# Nanobody designs against a RelE/ParE family toxin

The target was a bacterial type II toxin-antitoxin system RelE/ParE family toxin.

Target sequence: MSYRAEYTPLFGSNLIRYAGLRGRIFRRVKRVLENPYHNTERLGHEPGQANLRGCRSARIDRNFRLVFVICEECRAVPECEYCFCEGLPDQTVVFLTVGTHERAYALRESEAEYDQ

Starting nanobody, numbered sequentially along the chain: QVQLVESGGGLVQPGGSLRLSCAASGFTFSDYNMNWYRQVPGQGLEWVTSIAVSGGTQYADSVKGRFTVSRDNPKSTVSLQMNSLKPEDTGVYYCMARRATITRIRHWGQGTQVTVSS

In silico complex, binder last:
Amino acid sequence: MSYRAEYTPLFGSNLIRYAGLRGRIFRRVKRVLENPYHNTERLGHEPGQANLRGCRSARIDRNFRLVFVICEECRAVPECEYCFCEGLPDQTVVFLTVGTHERAYALRESEAEYDQ
Amino acid sequence: QVQLVESGGGLVQPGGSLRLSCAASGFTFSDYNMNWYRQVPGQGLEWVTSIAVSGGTQYADSVKGRFTVSRDNPKSTVSLQMNSLKPEDTGVYYCMARRATITRIRHWGQGTQVTVSS
Repeated sequence: MSYRAEYTPLFGSNLIRYAGLRGRIFRRVKRVLENPYHNTERLGHEPGQANLRGCRSARIDRNFRLVFVICEECRAVPECEYCFCEGLPDQTVVFLTVGTHERAYALRESEAEYDQ
Repeated sequence: QVQLVESGGGLVQPGGSLRLSCAASGFTFSDYNMNWYRQVPGQGLEWVTSIAVSGGTQYADSVKGRFTVSRDNPKSTVSLQMNSLKPEDTGVYYCMARRATITRIRHWGQGTQVTVSS
């Protein structure tokens, strides 16, 4: 059974940035939605980089990656910082970003003053 | 300062009910998705339920049909109605706020103890 897709605003911005790759991106999105556990990589937390525990990536080609969460998976990872699944059912994939290997794993935060 | 303060925990017999509340201050509550987690003795944190800024809810299978999460944006509170309580529901219940944009901003409460015992 195919998964539902949700897309963050960051993902949408990167579709615009990489408009020439949109066909490839959505072909890979389709395959992720057919089985998001197959040919995808669990991400972790490398020192000095964004904490991606609870997220996964899928290779589009040698240089480009999809970064996403599977809602039933990321809810079980309390330290996941990007599990934006609070109103979404199981069998939903939230696509967080797409980009080159270096850019995709950096995940931009909105510029924010922390609430104080 | 940012604060999340849980209340309403206590000792209850199996089959009983409790209502937990989480009061938020120091941030724009309506911009945050709210979550309940619990720490069961001898185990790690377990997700219980979430309520999004839209009002959409999700529940762990172990609590579906027994627990109801709600939010009151004017009062900056999220509540958890727990019915038909079981000994397995014993633990420290934490609320957690996650900003509803792609950021790492999360806030945790101090926890409230729920004990379900004969």

All structures here were computed models of nanobody and target together, and all binding outcomes were predicted from them, not measured.

## CDR3 and CDR2 along the target's 78–88 stretch

The first design made R98Y+R104K in the starting nanobody, the initial template. Binder R98 had formed a salt bridge with target E86, hydrogen-bonded to the backbone of E81 and C83, and rested against C83 and F84; binder R104 had touched target Y82. Computed binding went down sharply, and no reliable pose emerged. Tyrosine cannot replace arginine's charge, a plausible cause, although the substitutions were not tested separately.

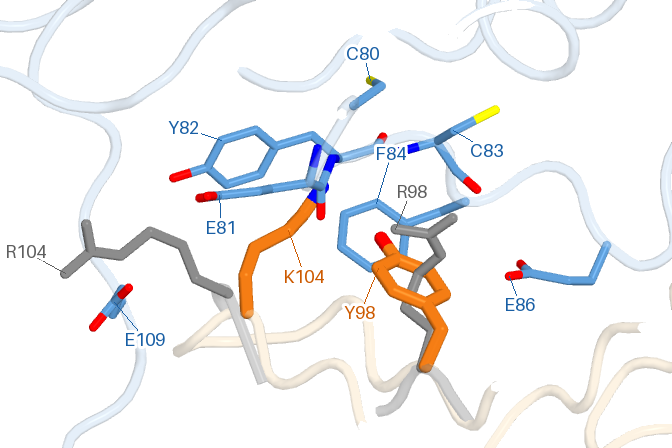
R98Y+R104K laid onto the template's pose near target C80, E81, Y82, C83, F84, E86 and E109, with old side chains gray, new ones orange and target residues blue. Each close-up shows one of several predicted models, with close polar atoms joined by dashes; only those that persist from model to model count as bonds in the text.

A52L+R106Y changed a CDR2 alanine lying against target E86 and a CDR3 arginine that touched target E81 and hydrogen-bonded to the backbone of P78 and C80. This was a far poorer predicted binder, with no dependable placement. Leucine may have crowded E86, or tyrosine may have fitted badly beside P78.

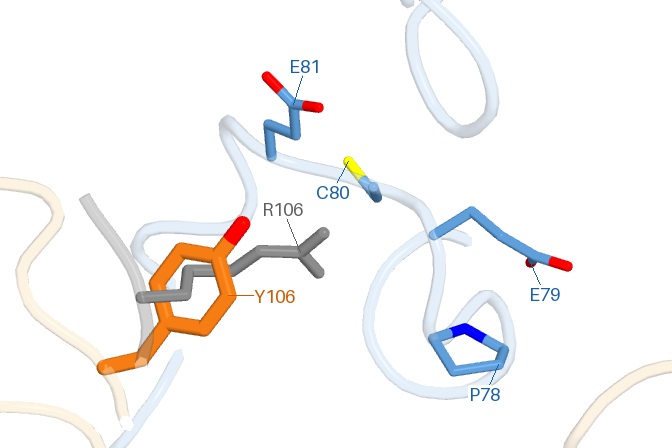
R106Y with target P78, E79, C80 and E81.

In CDR3, I102L+I105Y replaced one isoleucine that sat against the target's hydrophobic L10, F84 and L96 and another that grazed target A112. The modelled interface improved, and this design became the template. L102 kept L10 and F84 but left L96, Y105 reached target D115, and binder Y37 gained a hydrogen bond to the target's R75 backbone. Tyrosine's longer reach may have helped, though neither substitution could be credited alone.

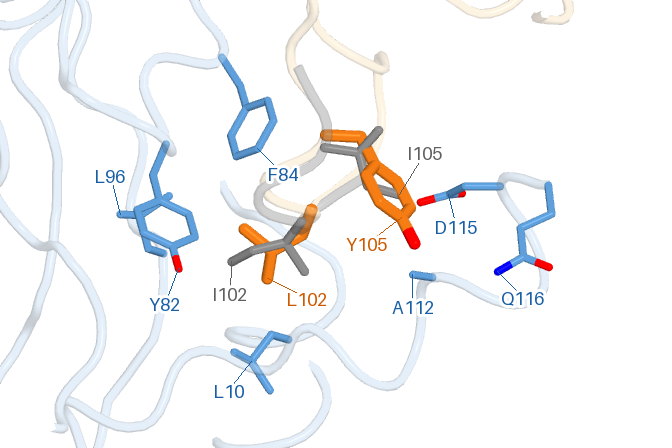
I102L+I105Y with target L10, Y82, F84, L96, A112, D115 and Q116.

G56A+T101W altered two marginal contacts: G56 in CDR2 had brushed target E86 and G87, and T101 in CDR3 had brushed target F84. The predicted effect was positive, and both substitutions joined the template. A56 settled against G87, W101 found no consistent partner, and binder R104 gained a salt bridge to target E81. Binder A52 loosened from E86, while binder Y37 and R98 lost backbone hydrogen bonds to target R75 and C80, respectively. The added methyl group and salt bridge perhaps outweighed those losses.

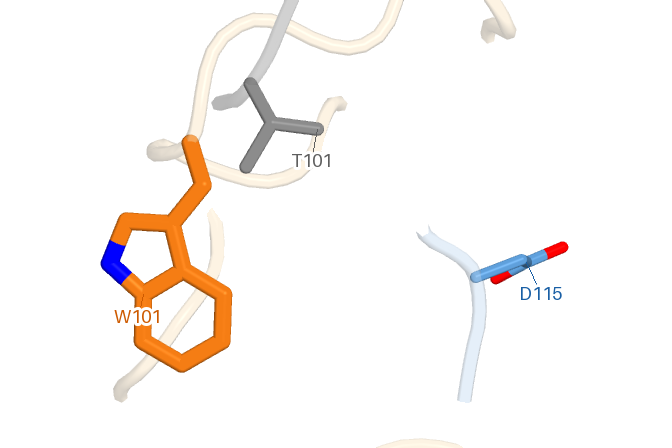
T101W with target D115.

Q58K+R99L replaced a CDR2 glutamine resting on target L88 and a CDR3 arginine that only skimmed target D115 and Q116. Computed binding went down steeply, leaving the pose uncertain. Lysine's charge may have suited L88 poorly, or R99 may have provided longer-range attraction to this acidic surface.

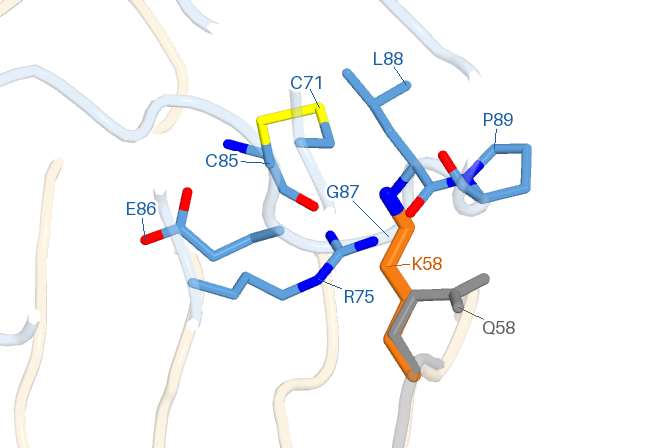
Q58K laid onto the template's pose, with target C71, R75, C85, E86, G87, L88 and P89.

## Around the target's glutamates E81 and E86

R98H+R99T exchanged adjacent CDR3 arginines. R98 had held target E86, F84 and the E81 and C83 backbone, whereas R99 had scarcely reached target D115 and Q116. The predicted effect was strongly negative, and the nanobody could not be placed reliably. Histidine, shorter and mostly neutral, probably could not serve both the glutamate and the backbone.

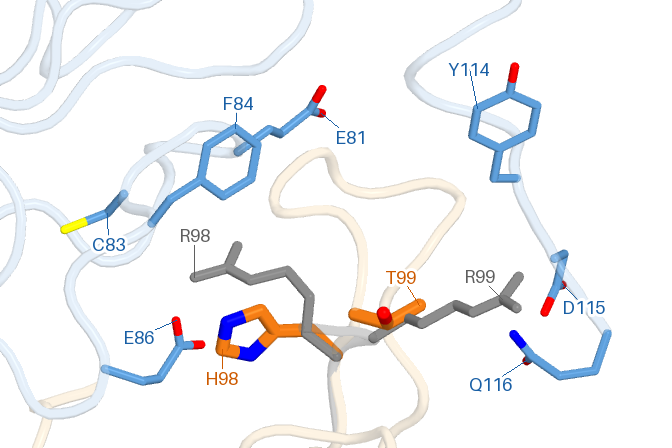
R98H+R99T laid onto the template's pose, with target E81, C83, F84, E86, Y114, D115 and Q116.

S50D+R98L changed two binder neighbors of target E86: the serine lying against it and the arginine pairing with its charge. The result was a much poorer predicted binder without a clear pose. Removing a positive charge while adding a negative one likely made the site repel the glutamate.

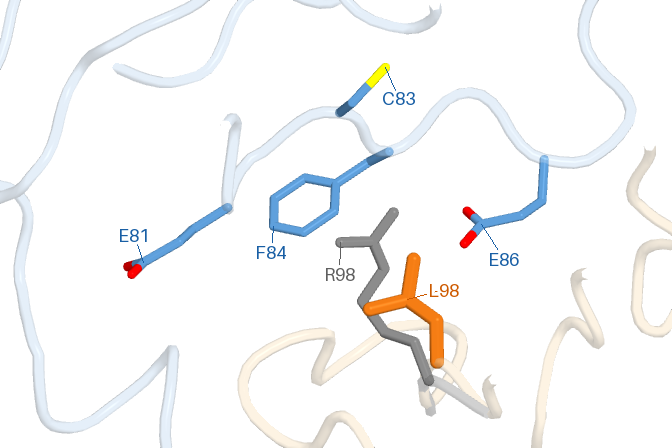
R98L laid onto the template's pose, with target E81, C83, F84 and E86.

N35Y+A56Y put tyrosines in place of a CDR1 asparagine hydrogen-bonded to target E86 and the CDR2 alanine touching target G87. The modelled interface deteriorated severely, and no trustworthy arrangement remained. A ring at position 35 may have taken the room E86 needed, though bulk at 56 could also have contributed.

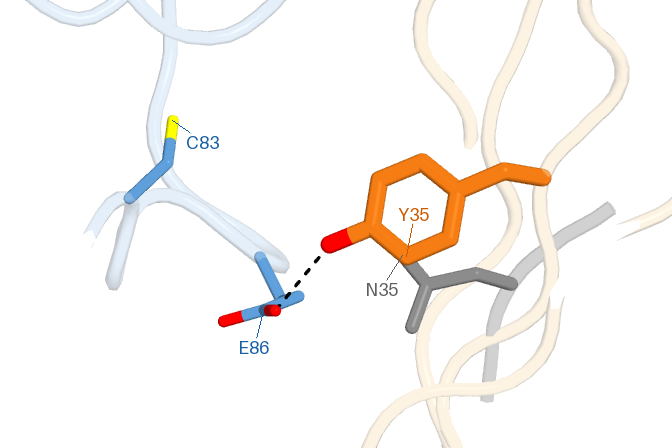
N35Y with target C83 and E86.

In N35R+A52Q, the same hydrogen-bonding asparagine was replaced along with binder A52, which in this template only grazed target E86 and G87. Computed binding went far down, with the pose unresolved. Although arginine complements glutamate in charge, the longer side chains probably overfilled a site already served by binder R98.

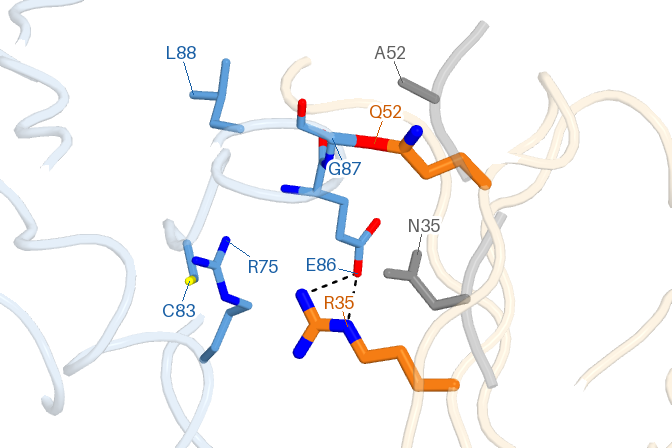
N35R+A52Q with target R75, C83, E86, G87 and L88.

R104F+R106G replaced two CDR3 arginines. R104 had formed salt bridges with target E81 and E109 and touched Y82, while R106 had hydrogen-bonded to the target's P78 backbone. This design was a far poorer predicted binder and lacked a convincing pose. Losing both positive charges beside an acidic surface was a likely cause, and glycine may also have loosened the loop.

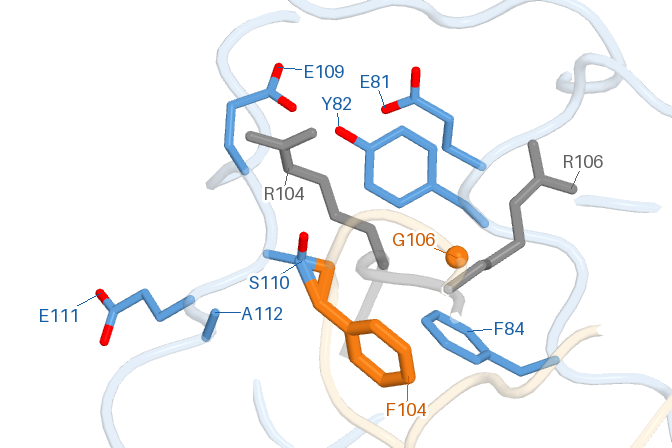
R104F+R106G with target E81, Y82, F84, E109, S110, E111 and A112.

N33Y+N35R substituted both CDR1 asparagines that hydrogen-bonded to target E86. The predicted effect was large and negative, and the new contacts could not be assigned with confidence. As with the earlier substitutions at 35, a compact amide seemed to fit the carboxylate better than a large side chain.

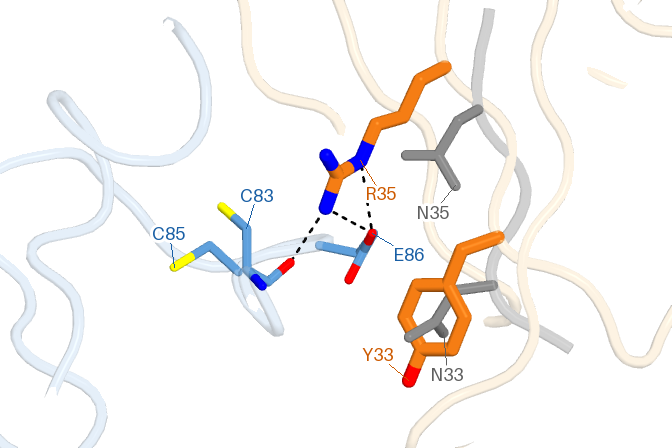
N33Y+N35R with target C83, C85 and E86.

S50P+R99T changed the binder serine beside target E86 and the arginine at the fringe of target D115 and Q116. The modelled interface deteriorated greatly. P50 still touched E86, T99 had no stable partner, and binder W47 gained contact with target C83 and E86, but binder N33 and N35 both lost their hydrogen bonds to E86. Proline may have distorted the strand supporting this site, so that the glutamate stayed close without those polar partners.

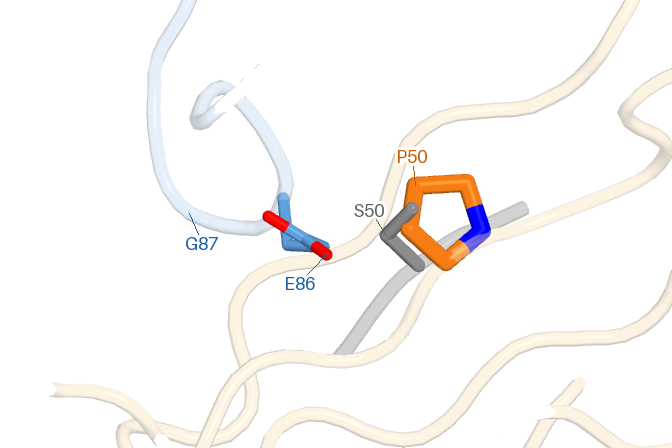
S50P with target E86 and G87.

## The CDR3 loop and the target's 81–89 segment

A100P+R106K replaced a CDR3 alanine with no persistent target contact and the arginine hydrogen-bonded to the target's P78 backbone. Computed binding went up, making this design the template. Neither new residue held a steady contact, but the pose shifted: binder W101 met target P9, binder T103 met E81, and binder A52 returned to E86. Binder R104 gave up target Y82 and E81, including the salt bridge to the latter. Direct contacts at the substituted positions did not explain the gain; proline may have reshaped the loop while lysine preserved its charge.

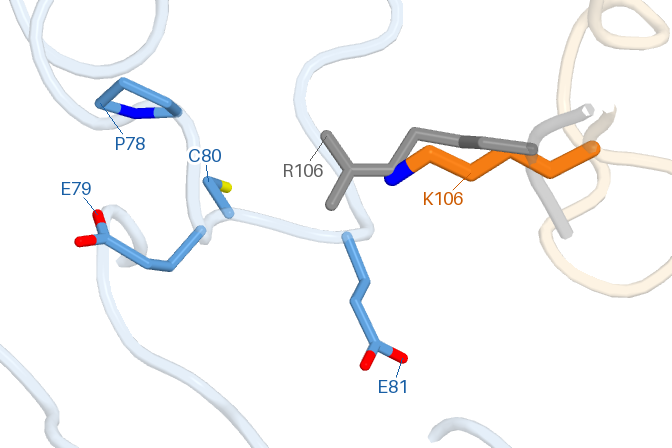
R106K with target P78, E79, C80 and E81.

N35L+L102Y exchanged a binder asparagine hydrogen-bonded to target E86 and a leucine that by then only brushed target F84 and E111. It was a poorer predicted binder than the template. L35 touched E86 without a hydrogen bond, and Y102 lay against target D115. Binder A52 lost its E86 contact, and R98 its bond to the target's E81 backbone. Leucine resembles asparagine in size but has no side-chain donor, which may account for part of the decline.

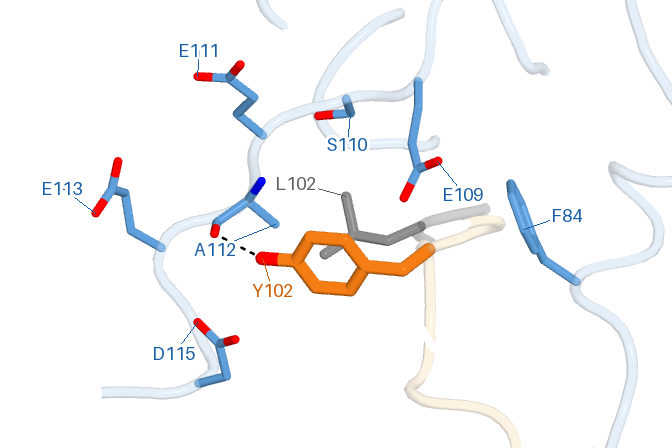
L102Y with target F84, E109, S110, E111, A112, E113 and D115.

A56H+R98K changed the binder alanine on target G87 and the arginine linking target E86, F84 and the E81 and C83 backbone. The predicted effect was heavily negative. H56 still touched G87, and K98 kept the E86 salt bridge and C83 hydrogen bond but lost E81 and F84. Binder N35 lost E86 and binder T103 its hydrogen bond to target E111, while W101 gained target V94. Charge alone seemed insufficient at 98, where arginine's branched tip can reach more acceptors, although H56 may have shared responsibility.

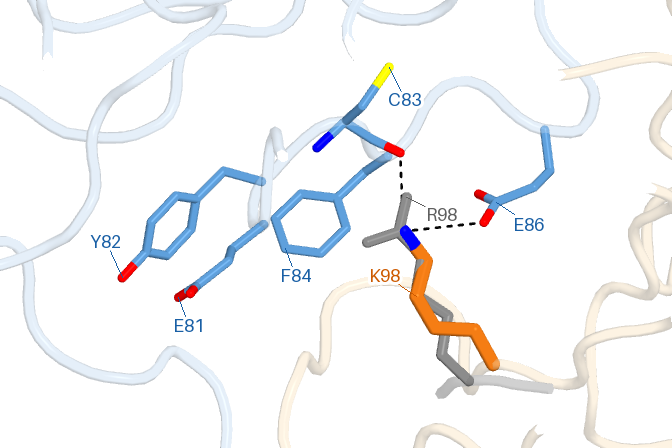
R98K with target E81, Y82, C83, F84 and E86.

S50Y+R98D replaced the binder serine flanking target E86 and the arginine salt-bridged to it. Computed binding went down drastically, and no credible pose was found. Aspartate probably repelled the glutamate, while tyrosine may have obstructed its approach.

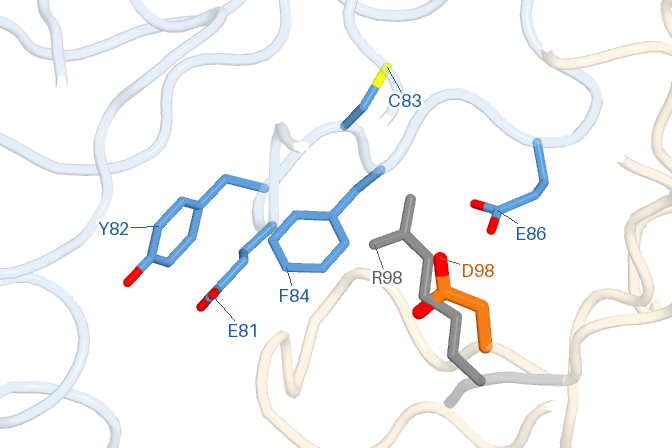
R98D laid onto the template's pose, with target E81, Y82, C83, F84 and E86.

S50L+Q58S lay in CDR2, where S50 had touched target E86 and Q58 had stretched along target G87, L88 and P89, hydrogen-bonding to the L88 backbone. The modelled interface deteriorated badly, leaving the placement in doubt. Leucine may have crowded E86, and serine was probably too short to reproduce the glutamine's contacts.

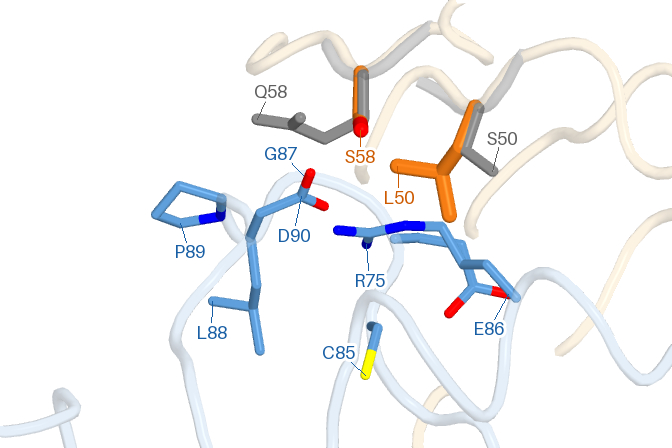
S50L+Q58S laid onto the template's pose, with target R75, C85, E86, G87, L88, P89 and D90.

## The whole interface

The best design carried G56A+A100P+T101W+I102L+I105Y+R106K. It was a far better predicted binder than the starting nanobody, and its interface was modelled with confidence.

Its sequence: QVQLVESGGGLVQPGGSLRLSCAASGFTFSDYNMNWYRQVPGQGLEWVTSIAVSGATQYADSVKGRFTVSRDNPKSTVSLQMNSLKPEDTGVYYCMARRPWLTRYKHWGQGTQVTVSS

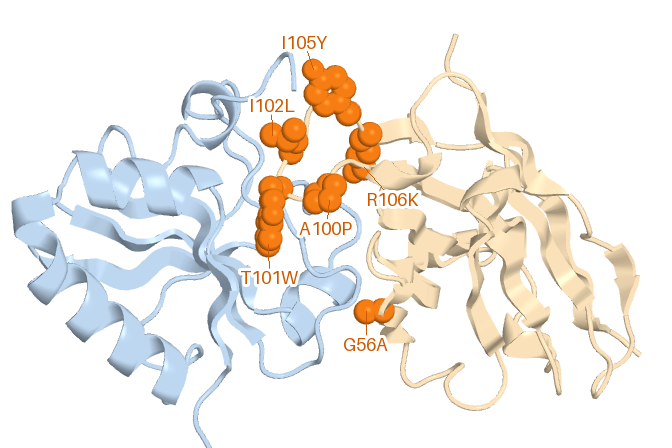
The whole final complex, with the target pale blue, the binder pale orange and side chains that differ from the start as orange spheres.

The predictions favored a binder built around target E86: arginine at 98 to pair with its charge and bond to the nearby backbone, asparagines at 33 and 35 to donate hydrogen bonds, and small residues, serine at 50 and alanine at 52, to leave it room. Every design that altered one of these positions was a poorer predicted binder, although substitutions always came in pairs, so individual roles remained inferences.

Around that core, the favored binder had alanine at 56 against target G87 and glutamine at 58 along G87 to P89. Its framework residues Y37 and L45 met target P78, and W47 met R75; these were never varied. CDR3 offered the most room for change, accepting proline at 100, leucine at 102, tyrosine at 105 and lysine at 106. In the final pose, the broad ring of binder W101 covered target T8, P9 and F84, while binder T103 lay against target E81, Y82 and F84 and hydrogen-bonded to E111.

The predictions argued against bulky, acidic or proline residues around target E86, against replacing binder R98 even with lysine, and against removing the positive charges at binder positions 104 and 106 together. Designs that replaced binder R99 also fared poorly, though always alongside a change at a closer contact.